Client: The target is a flavin reductase like domain-containing protein from a Candidatus Lokiarchaeota archaeon, possibly just one domain of it. My minibinder has 69 residues.

Target sequence: MFSRNFIFLNTKMYCMKKEIKPFQLAEKSIKKNLILATKLDDKVNIMTLGWKTIGTLWSKPVWIVAVKPSRFTYDMINKSKDFTLHLFSKERSDVVDLSGMASGRNTDKIKELGLTLKKSNKVNTPLIEEAEISYECRIIHTAESGNNAEHRLYFGHILAAYAEEGLLN

Starting binder: VFFDDDDEFKEFKFKDFNVYLYVYFSKNEDGDRSFFAMLQFPNGDSLYWLEEDPDDSLRYAEDFIEIFQ

The predicted pose of the binder on its target:
Amino acid sequence: MFSRNFIFLNTKMYCMKKEIKPFQLAEKSIKKNLILATKLDDKVNIMTLGWKTIGTLWSKPVWIVAVKPSRFTYDMINKSKDFTLHLFSKERSDVVDLSGMASGRNTDKIKELGLTLKKSNKVNTPLIEEAEISYECRIIHTAESGNNAEHRLYFGHILAAYAEEGLLN
Amino acid sequence: VFFDDDDEFKEFKFKDFNVYLYVYFSKNEDGDRSFFAMLQFPNGDSLYWLEEDPDDSLRYAEDFIEIFQ
């Protein structure tokens, strides 16, 4: 009977996540493109996020993300109160590539990429199970950036963060 | 802004704010340098980002400072 050892190995194979502190793996997340997820009503959309900033503002841990008005996400995130952020392994570069190219208006990216949505603990927007690192963020401020408001900035109070156990060694 | 081969970081003072640019090299590529940046607020708040062009990184810092004063 090897069920205990099999369960342990299967947990590692199934990418079990643990809650982490907001800044614990921030260097890893800031170095790569992330996936920004939003939810409005029953629709969930994802996009590739290149520009992002992390830090402390108003004594709170914050992700700042930028979204161009031309993106499908723009209409959704302006009407929502939260978002989630996700880092994928390089073996899933397909997620970053498709999410950066396809419009959510005409494509169900989540289904096409075989992604599994999981209920978040602190916000309305779901988590993506296949991500290595995930963040739950509540929008606490917005601002315009650049000349002619080339992007809108969304200041997300980090309410929870999670990472695959293997990243915590 | 110019970084020679021996520079590891530079500090810039904007009124009561400090900006630090730390040189970062990708271990998987023989590409250009990147800069890990920190904007430090007078009250102890801080923001961090990564940018390949140090002039762009300083411009982002100035934009953030303008948003908050």

Where does it sit?

Consultant: On a target strand running from Trp51 to Leu57, the following loop at Trp58, and nearby residues including Lys31, Ile64, Ala143 and Phe155. The binder's fourth strand pairs with that strand through backbone hydrogen bonds, and its helix lies alongside. All structures and outcomes here come from computation, not laboratory measurement.

Client: The first trial is Tyr60His, in the binder's helix, where tyrosine rests against target Trp51. What happens?

Consultant: The modelled interaction gets weaker. Histidine makes no steady target contact, and binder Ile67 loses target Ala143, although binder Phe36 gains target Lys31. The smaller, more polar ring may cover the tryptophan less well.

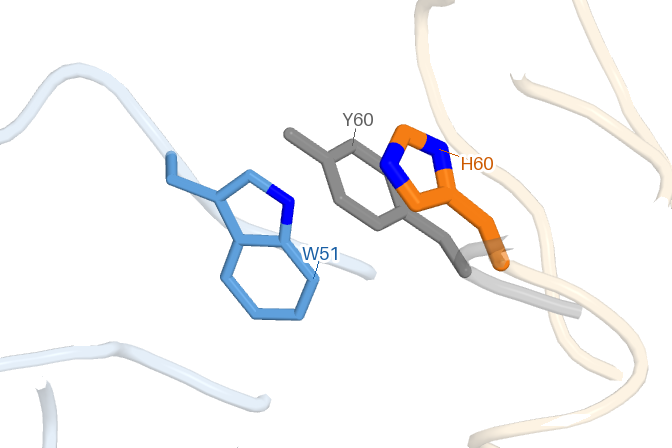
Tyr60His beside target Trp51, with the old side chain gray, the new one orange and target residues blue. Only one of the repeated predictions is pictured each time, with dashes for its possible hydrogen bonds; the text follows the consensus of the predictions, so the two can differ.

Client: Back on the starting design, what about Leu47Gln/Tyr48His/Leu50Phe/Phe64Gly? Leu47 touches target Thr53, Leu57 and Ile64; Tyr48 lies on target Ile54 and Gly55, pairing backbones with Ile54; Leu50 meets target Lys31; and Phe64 covers target Trp51, Thr53 and Ile64.

Consultant: It is predicted to bind far worse, with no reliable placement on the target. Stripping away so much nonpolar surface is a plausible cause, but no single mutation can be blamed.

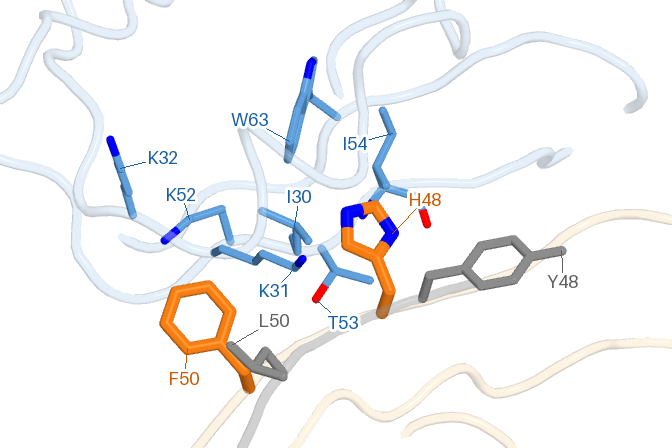
Tyr48His and Leu50Phe, overlaid on the earlier pose, near target Ile30, Lys31 and Ile54.

Client: And Leu50Phe alone, at that contact with target Lys31?

Consultant: It is predicted to be harmless, scoring about level with the start. Phenylalanine reaches target Ile30 as well as Lys31, and binder Asp63 picks up target Gly146. There seems to be room for a ring, but no reward.

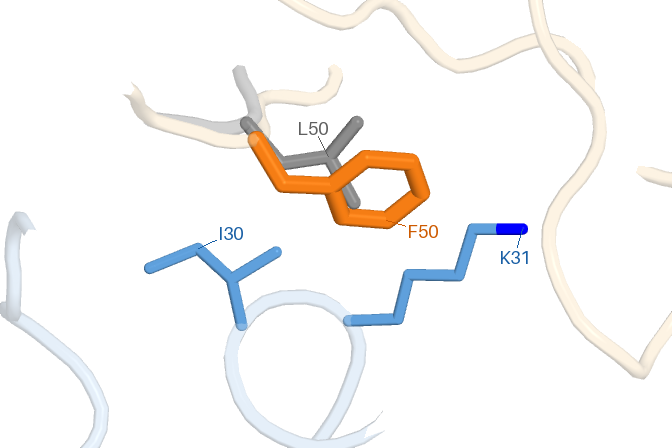
Leu50Phe with target Ile30 and Lys31.

Client: Binder Trp49, on the pairing strand, leans on target Thr53. How does Trp49Phe fare?

Consultant: It scores far below the start, and no dependable pose emerges. The contact with Thr53 hardly explains that. Perhaps the larger indole ring fills space that supports the strand.

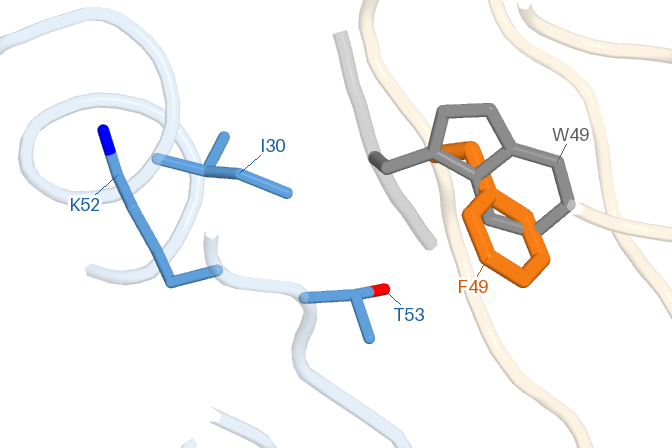
Trp49Phe with target Ile30, Lys52 and Thr53.

Client: Binder Asp45 sits against target Thr56 and Leu57 and hydrogen-bonds to the backbone of target Trp58. What does Asp45His do?

Consultant: Expect a much weaker binder, whose position is uncertain. A short carboxylate is well suited to accepting hydrogen bonds from a loop's backbone, and a bulkier ring probably cannot copy that geometry.

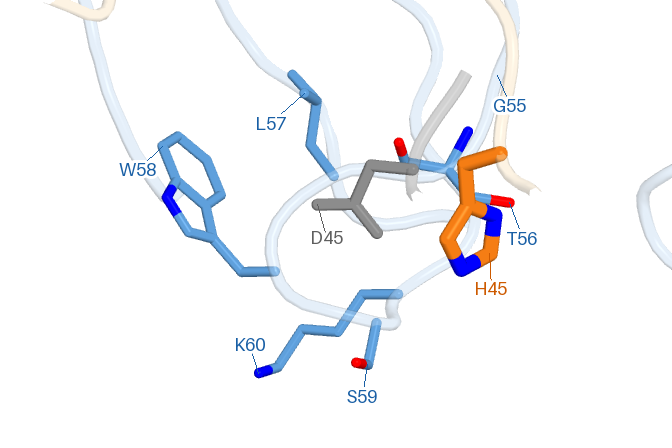
Asp45His, overlaid on the earlier pose, near target Thr56, Leu57, Trp58 and Ser59.

Client: Next is Tyr20Lys/Phe41Leu/Glu52Asp/Phe68Ile. Tyr20 and Glu52 have no steady target contact, Phe41 grazes target Leu57, and Phe68 nestles against target Leu57, Trp58 and Phe155.

Consultant: This variant is predicted to bind worse than the start. Ile68 keeps Leu57 and Phe155 but loses Trp58, while the other new residues make no lasting target contact. The trial cannot separate their effects.

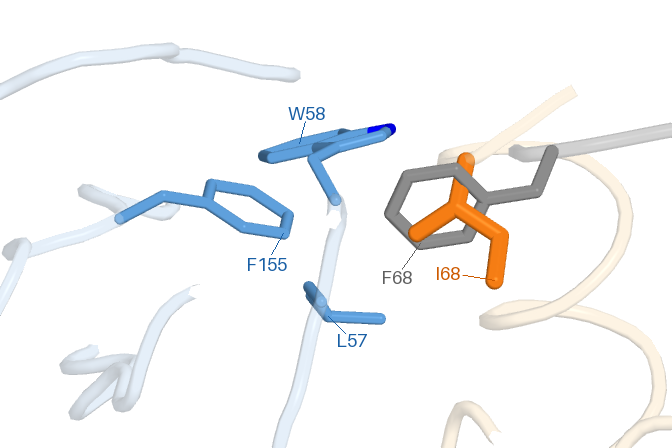
Phe68Ile with target Leu57, Trp58 and Phe155.

Client: What about Leu47Gln by itself, where leucine meets target Thr53, Leu57 and Ile64?

Consultant: The modelled interaction gets far weaker, with no trustworthy pose. That largely nonpolar patch probably suits leucine's branched hydrocarbon shape, which a polar amide cannot supply. This mutation could alone account for the earlier combination that contained it.

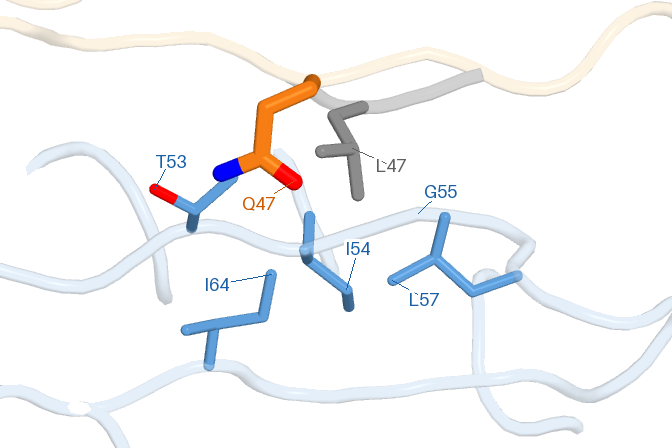
Leu47Gln, overlaid on the earlier pose, near target Thr53, Leu57 and Ile64.

Client: Would Asp45Gln serve in place of the aspartate that bonds to target Trp58's backbone?

Consultant: It is predicted to be very harmful, leaving the binder without a settled position. Glutamine can form hydrogen bonds, but it is longer and uncharged. Taken with histidine, this suggests that the loop needs aspartate's reach, its charge or both.

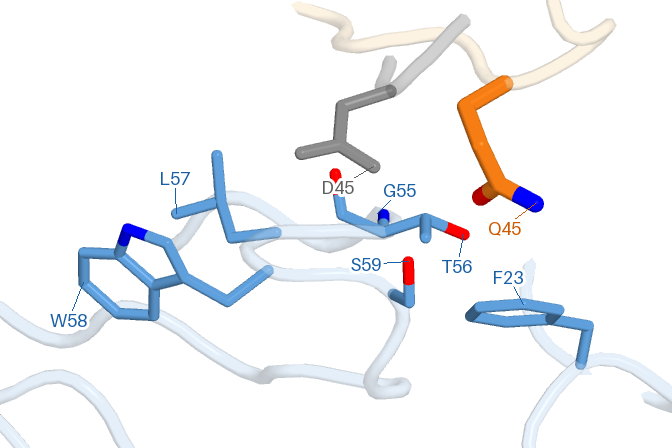
Asp45Gln, overlaid on the earlier pose, near target Thr56, Leu57, Trp58 and Ser59.

Client: Consider Leu47Ala/Tyr48His/Phe64Asn/Ile67Tyr. Leu47 and Phe64 share target Thr53 and Ile64, Tyr48 lies along target Ile54, and Ile67 touches target Ala143.

Consultant: That scores far below the start and yields no convincing complex. Alanine and asparagine would probably leave the nonpolar patch poorly covered, though the other mutations may contribute.

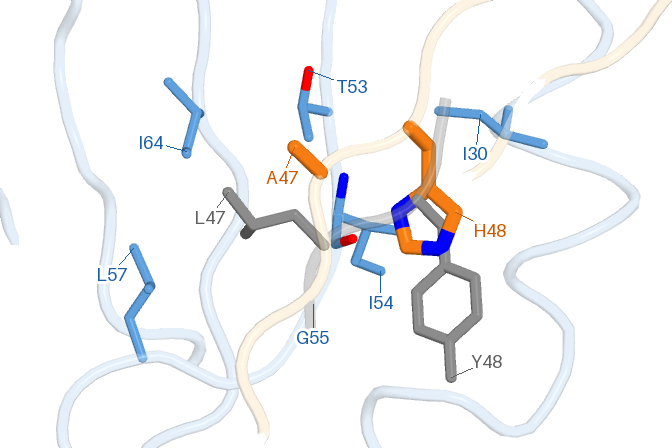
Tyr48His and Leu47Ala, overlaid on the earlier pose, near target Thr53, Ile54, Leu57 and Ile64.

Client: How about Leu47Met, against the same target Thr53, Leu57 and Ile64?

Consultant: Predicted binding is far worse, and the pose is again unreliable. Methionine is nonpolar but unbranched and flexible, so shape appears to matter here as well as hydrophobicity.

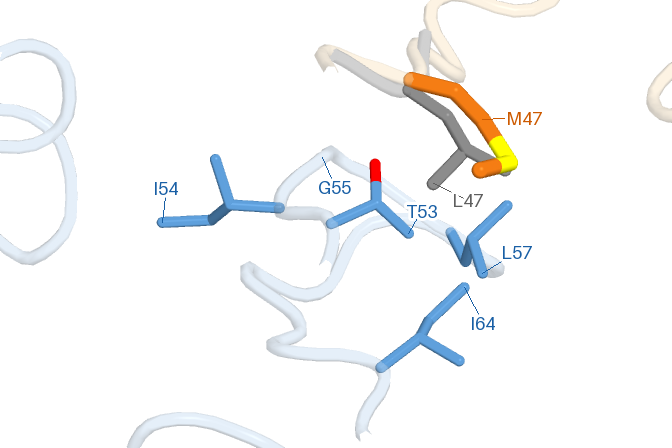
Leu47Met with target Thr53, Leu57 and Ile64.

Client: And Phe68Ile alone, replacing the ring that meets target Leu57, Trp58 and Phe155?

Consultant: The modelled interaction gets stronger, making this the best design so far, and Ile68 is carried forward. It steadily touches only Leu57, so the contacts don't explain the gain; a smaller side chain may let the helix settle more comfortably. The earlier loss in combination presumably involved its companion mutations.

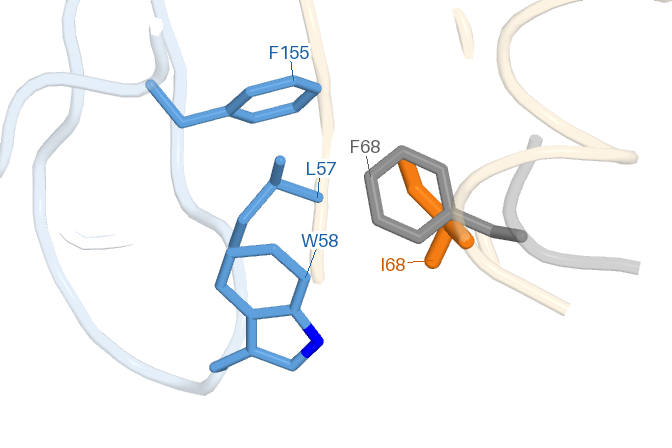
Phe68Ile with target Leu57, Trp58 and Phe155.

Client: In this design, binder Leu50 touches both target Ile30 and Lys31. What does Leu50Phe do now?

Consultant: It scores about the same as the best design so far and is not kept. The ring touches the same residues, and binder Tyr60 gains a hydrogen bond to target Trp51. Either side chain seems adequate against isoleucine and lysine's hydrocarbon stem.

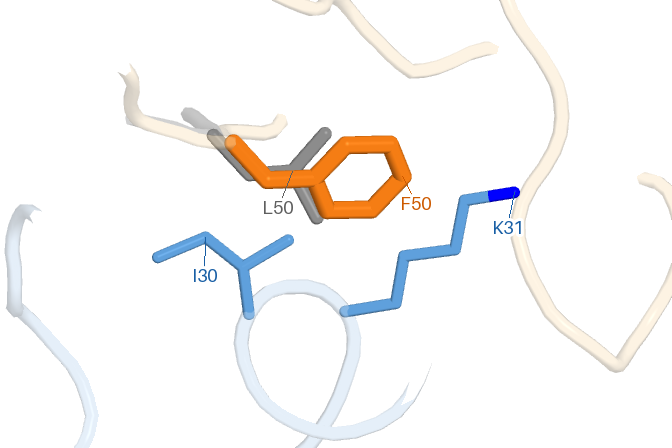
Leu50Phe with target Ile30 and Lys31.

Client: What about Trp49Phe, over target Thr53, with binder Ile68 in place?

Consultant: It is expected to be a far weaker binder, with no clear docking position. The change in the helix apparently does not make up for a smaller ring on the strand.

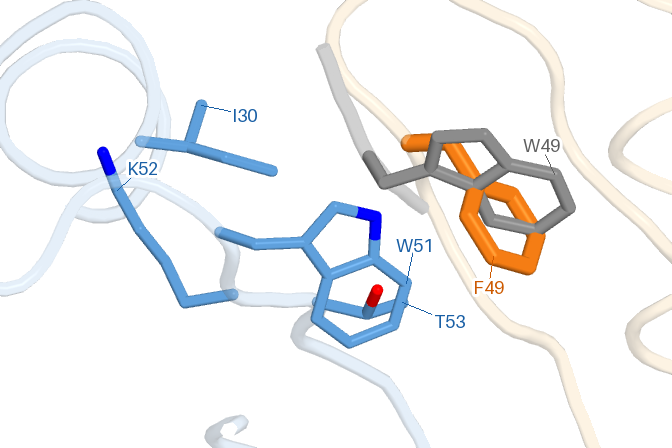
Trp49Phe with target Ile30, Trp51, Lys52 and Thr53.

Client: Then comes Glu29Phe/Asp45Glu/Phe64Thr/Ile67Pro. Glu29 brushes target Lys90, Asp45 bonds to target Trp58, Phe64 covers the patch around target Thr53, and Ile67 now touches target Ala143 and Phe155.

Consultant: The set is predicted to be very harmful, and no credible pose remains. Glutamate lengthens the acidic side chain, threonine removes aromatic bulk, and proline tends to disrupt helices. Any of these could contribute.

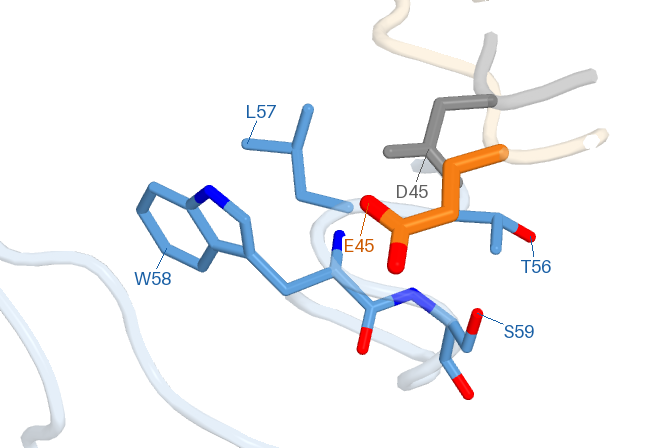
Asp45Glu, overlaid on the earlier pose, near target Thr56, Leu57, Trp58 and Ser59.

Client: And Val1Ile/Phe41Ser/Tyr48Ile/Ile67Leu? Val1 has no steady target contact, Phe41 skims target Leu57, Tyr48 pairs with and rests on target Ile54, and Ile67 meets target Ala143 and Phe155.

Consultant: It scores far below the best design so far, and its placement is unresolved. Losing the aromatic rings could disturb the strand pairing or the binder's own core, but neither mutation is tested alone.

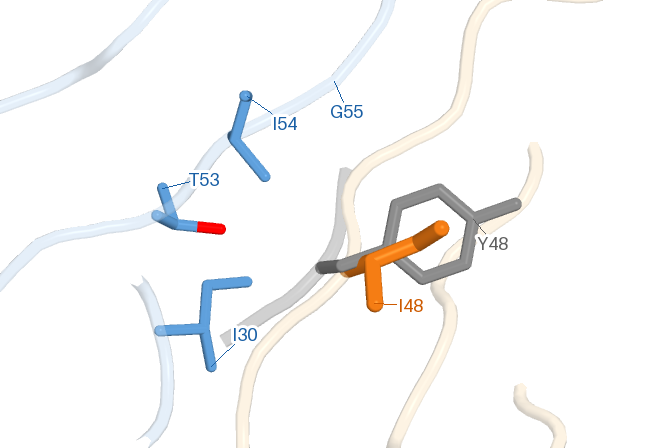
Tyr48Ile with target Ile30, Thr53, Ile54 and Gly55.

Client: What of Ser26Asp/Tyr60His/Asp63Ile/Ile67Ala? Ser26 lightly touches target Lys31, Tyr60 rests on target Trp51, Asp63 grazes target Ser145 and Gly146, and Ile67 lies on target Ala143 and Phe155.

Consultant: This is predicted to bind better and becomes the best design so far, with all four mutations kept. Asp26 has no steady target contact, His60 stays on Trp51, Ile63 packs against Ser145, and Ala67's backbone hydrogen-bonds to target His141. Binder Tyr48 gains target Ile30 and binder Ile68 regains target Trp58, while binder Phe64 loses Trp51.

The helix may be reseating, with more nonpolar surface at position 63 and less bulk at 67, but no mutation can take the credit. Tyr60His alone scores below the start, so either its effect depends on context or the others outweigh it.

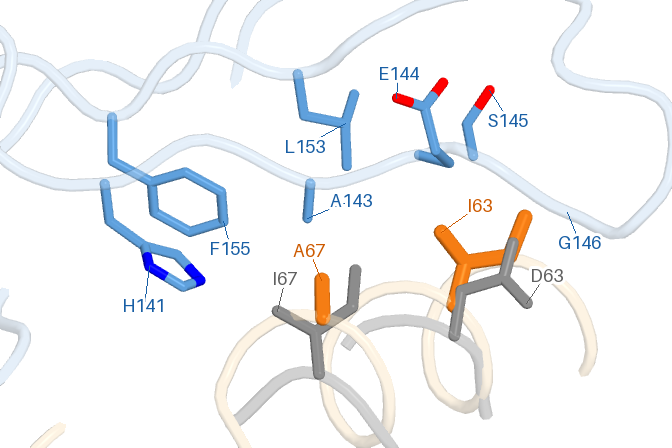
Ile67Ala and Asp63Ile with target His141, Ala143, Ser145 and Phe155.

Client: On that design, how does Trp49Phe do at the contact with target Thr53?

Consultant: The modelled interaction gets far weaker. The pose shifts, and phenylalanine touches target Trp51 and Thr53. Binder Tyr24 reaches target Glu27, binder Asp26 forms a salt bridge with target Lys31, and binder Phe41 meets target Leu57. However, binder Phe36 loses Lys31, and binder Tyr48 no longer packs against target Ile30 and Ile54. Tryptophan's bulk may be what keeps the strand properly seated.

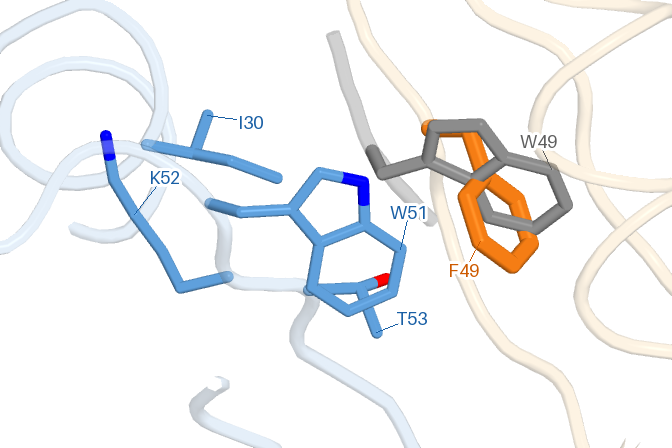
Trp49Phe with target Ile30, Trp51, Lys52 and Thr53.

Client: Which design is best overall?

Consultant: The one carrying Ser26Asp/Tyr60His/Asp63Ile/Ile67Ala/Phe68Ile. It is predicted to bind far better than the start, with a confidently modelled interface.

Final binder: VFFDDDDEFKEFKFKDFNVYLYVYFDKNEDGDRSFFAMLQFPNGDSLYWLEEDPDDSLRHAEIFIEAIQ

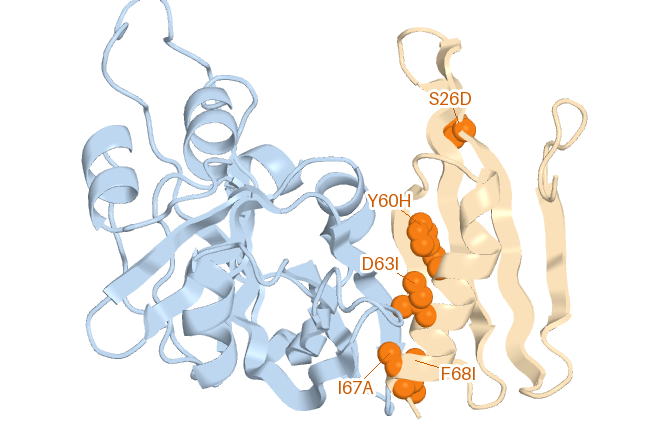
The final complex, with the target pale blue, the binder pale orange and side chains that differ from the start as orange spheres.

Client: So what does this target want from a binder?

Consultant: The predictions favor a strand that pairs through binder Ser46 and Tyr48 with the backbone of target Thr56 and Ile54. Along it, they favor aspartate at 45 for the backbone of target Trp58 and Ser59, leucine at 47 for the patch around target Leu57 and Ile64, and tryptophan at 49 over target Thr53. Position 50 accepts leucine or phenylalanine.

On the binder's helix, they favor isoleucine over phenylalanine at 68, beside target Leu57, Trp58 and Phe155. Binder Asp26, His60, Ile63 and Ala67 are supported only as a set. Binder Tyr48 and Phe64 look worth keeping, though they are only ever replaced alongside other mutations.

The predictions argue against histidine or glutamine at 45, glutamine or methionine at 47, and phenylalanine at 49. On this strand, even a chemically similar replacement can cost much of the predicted binding.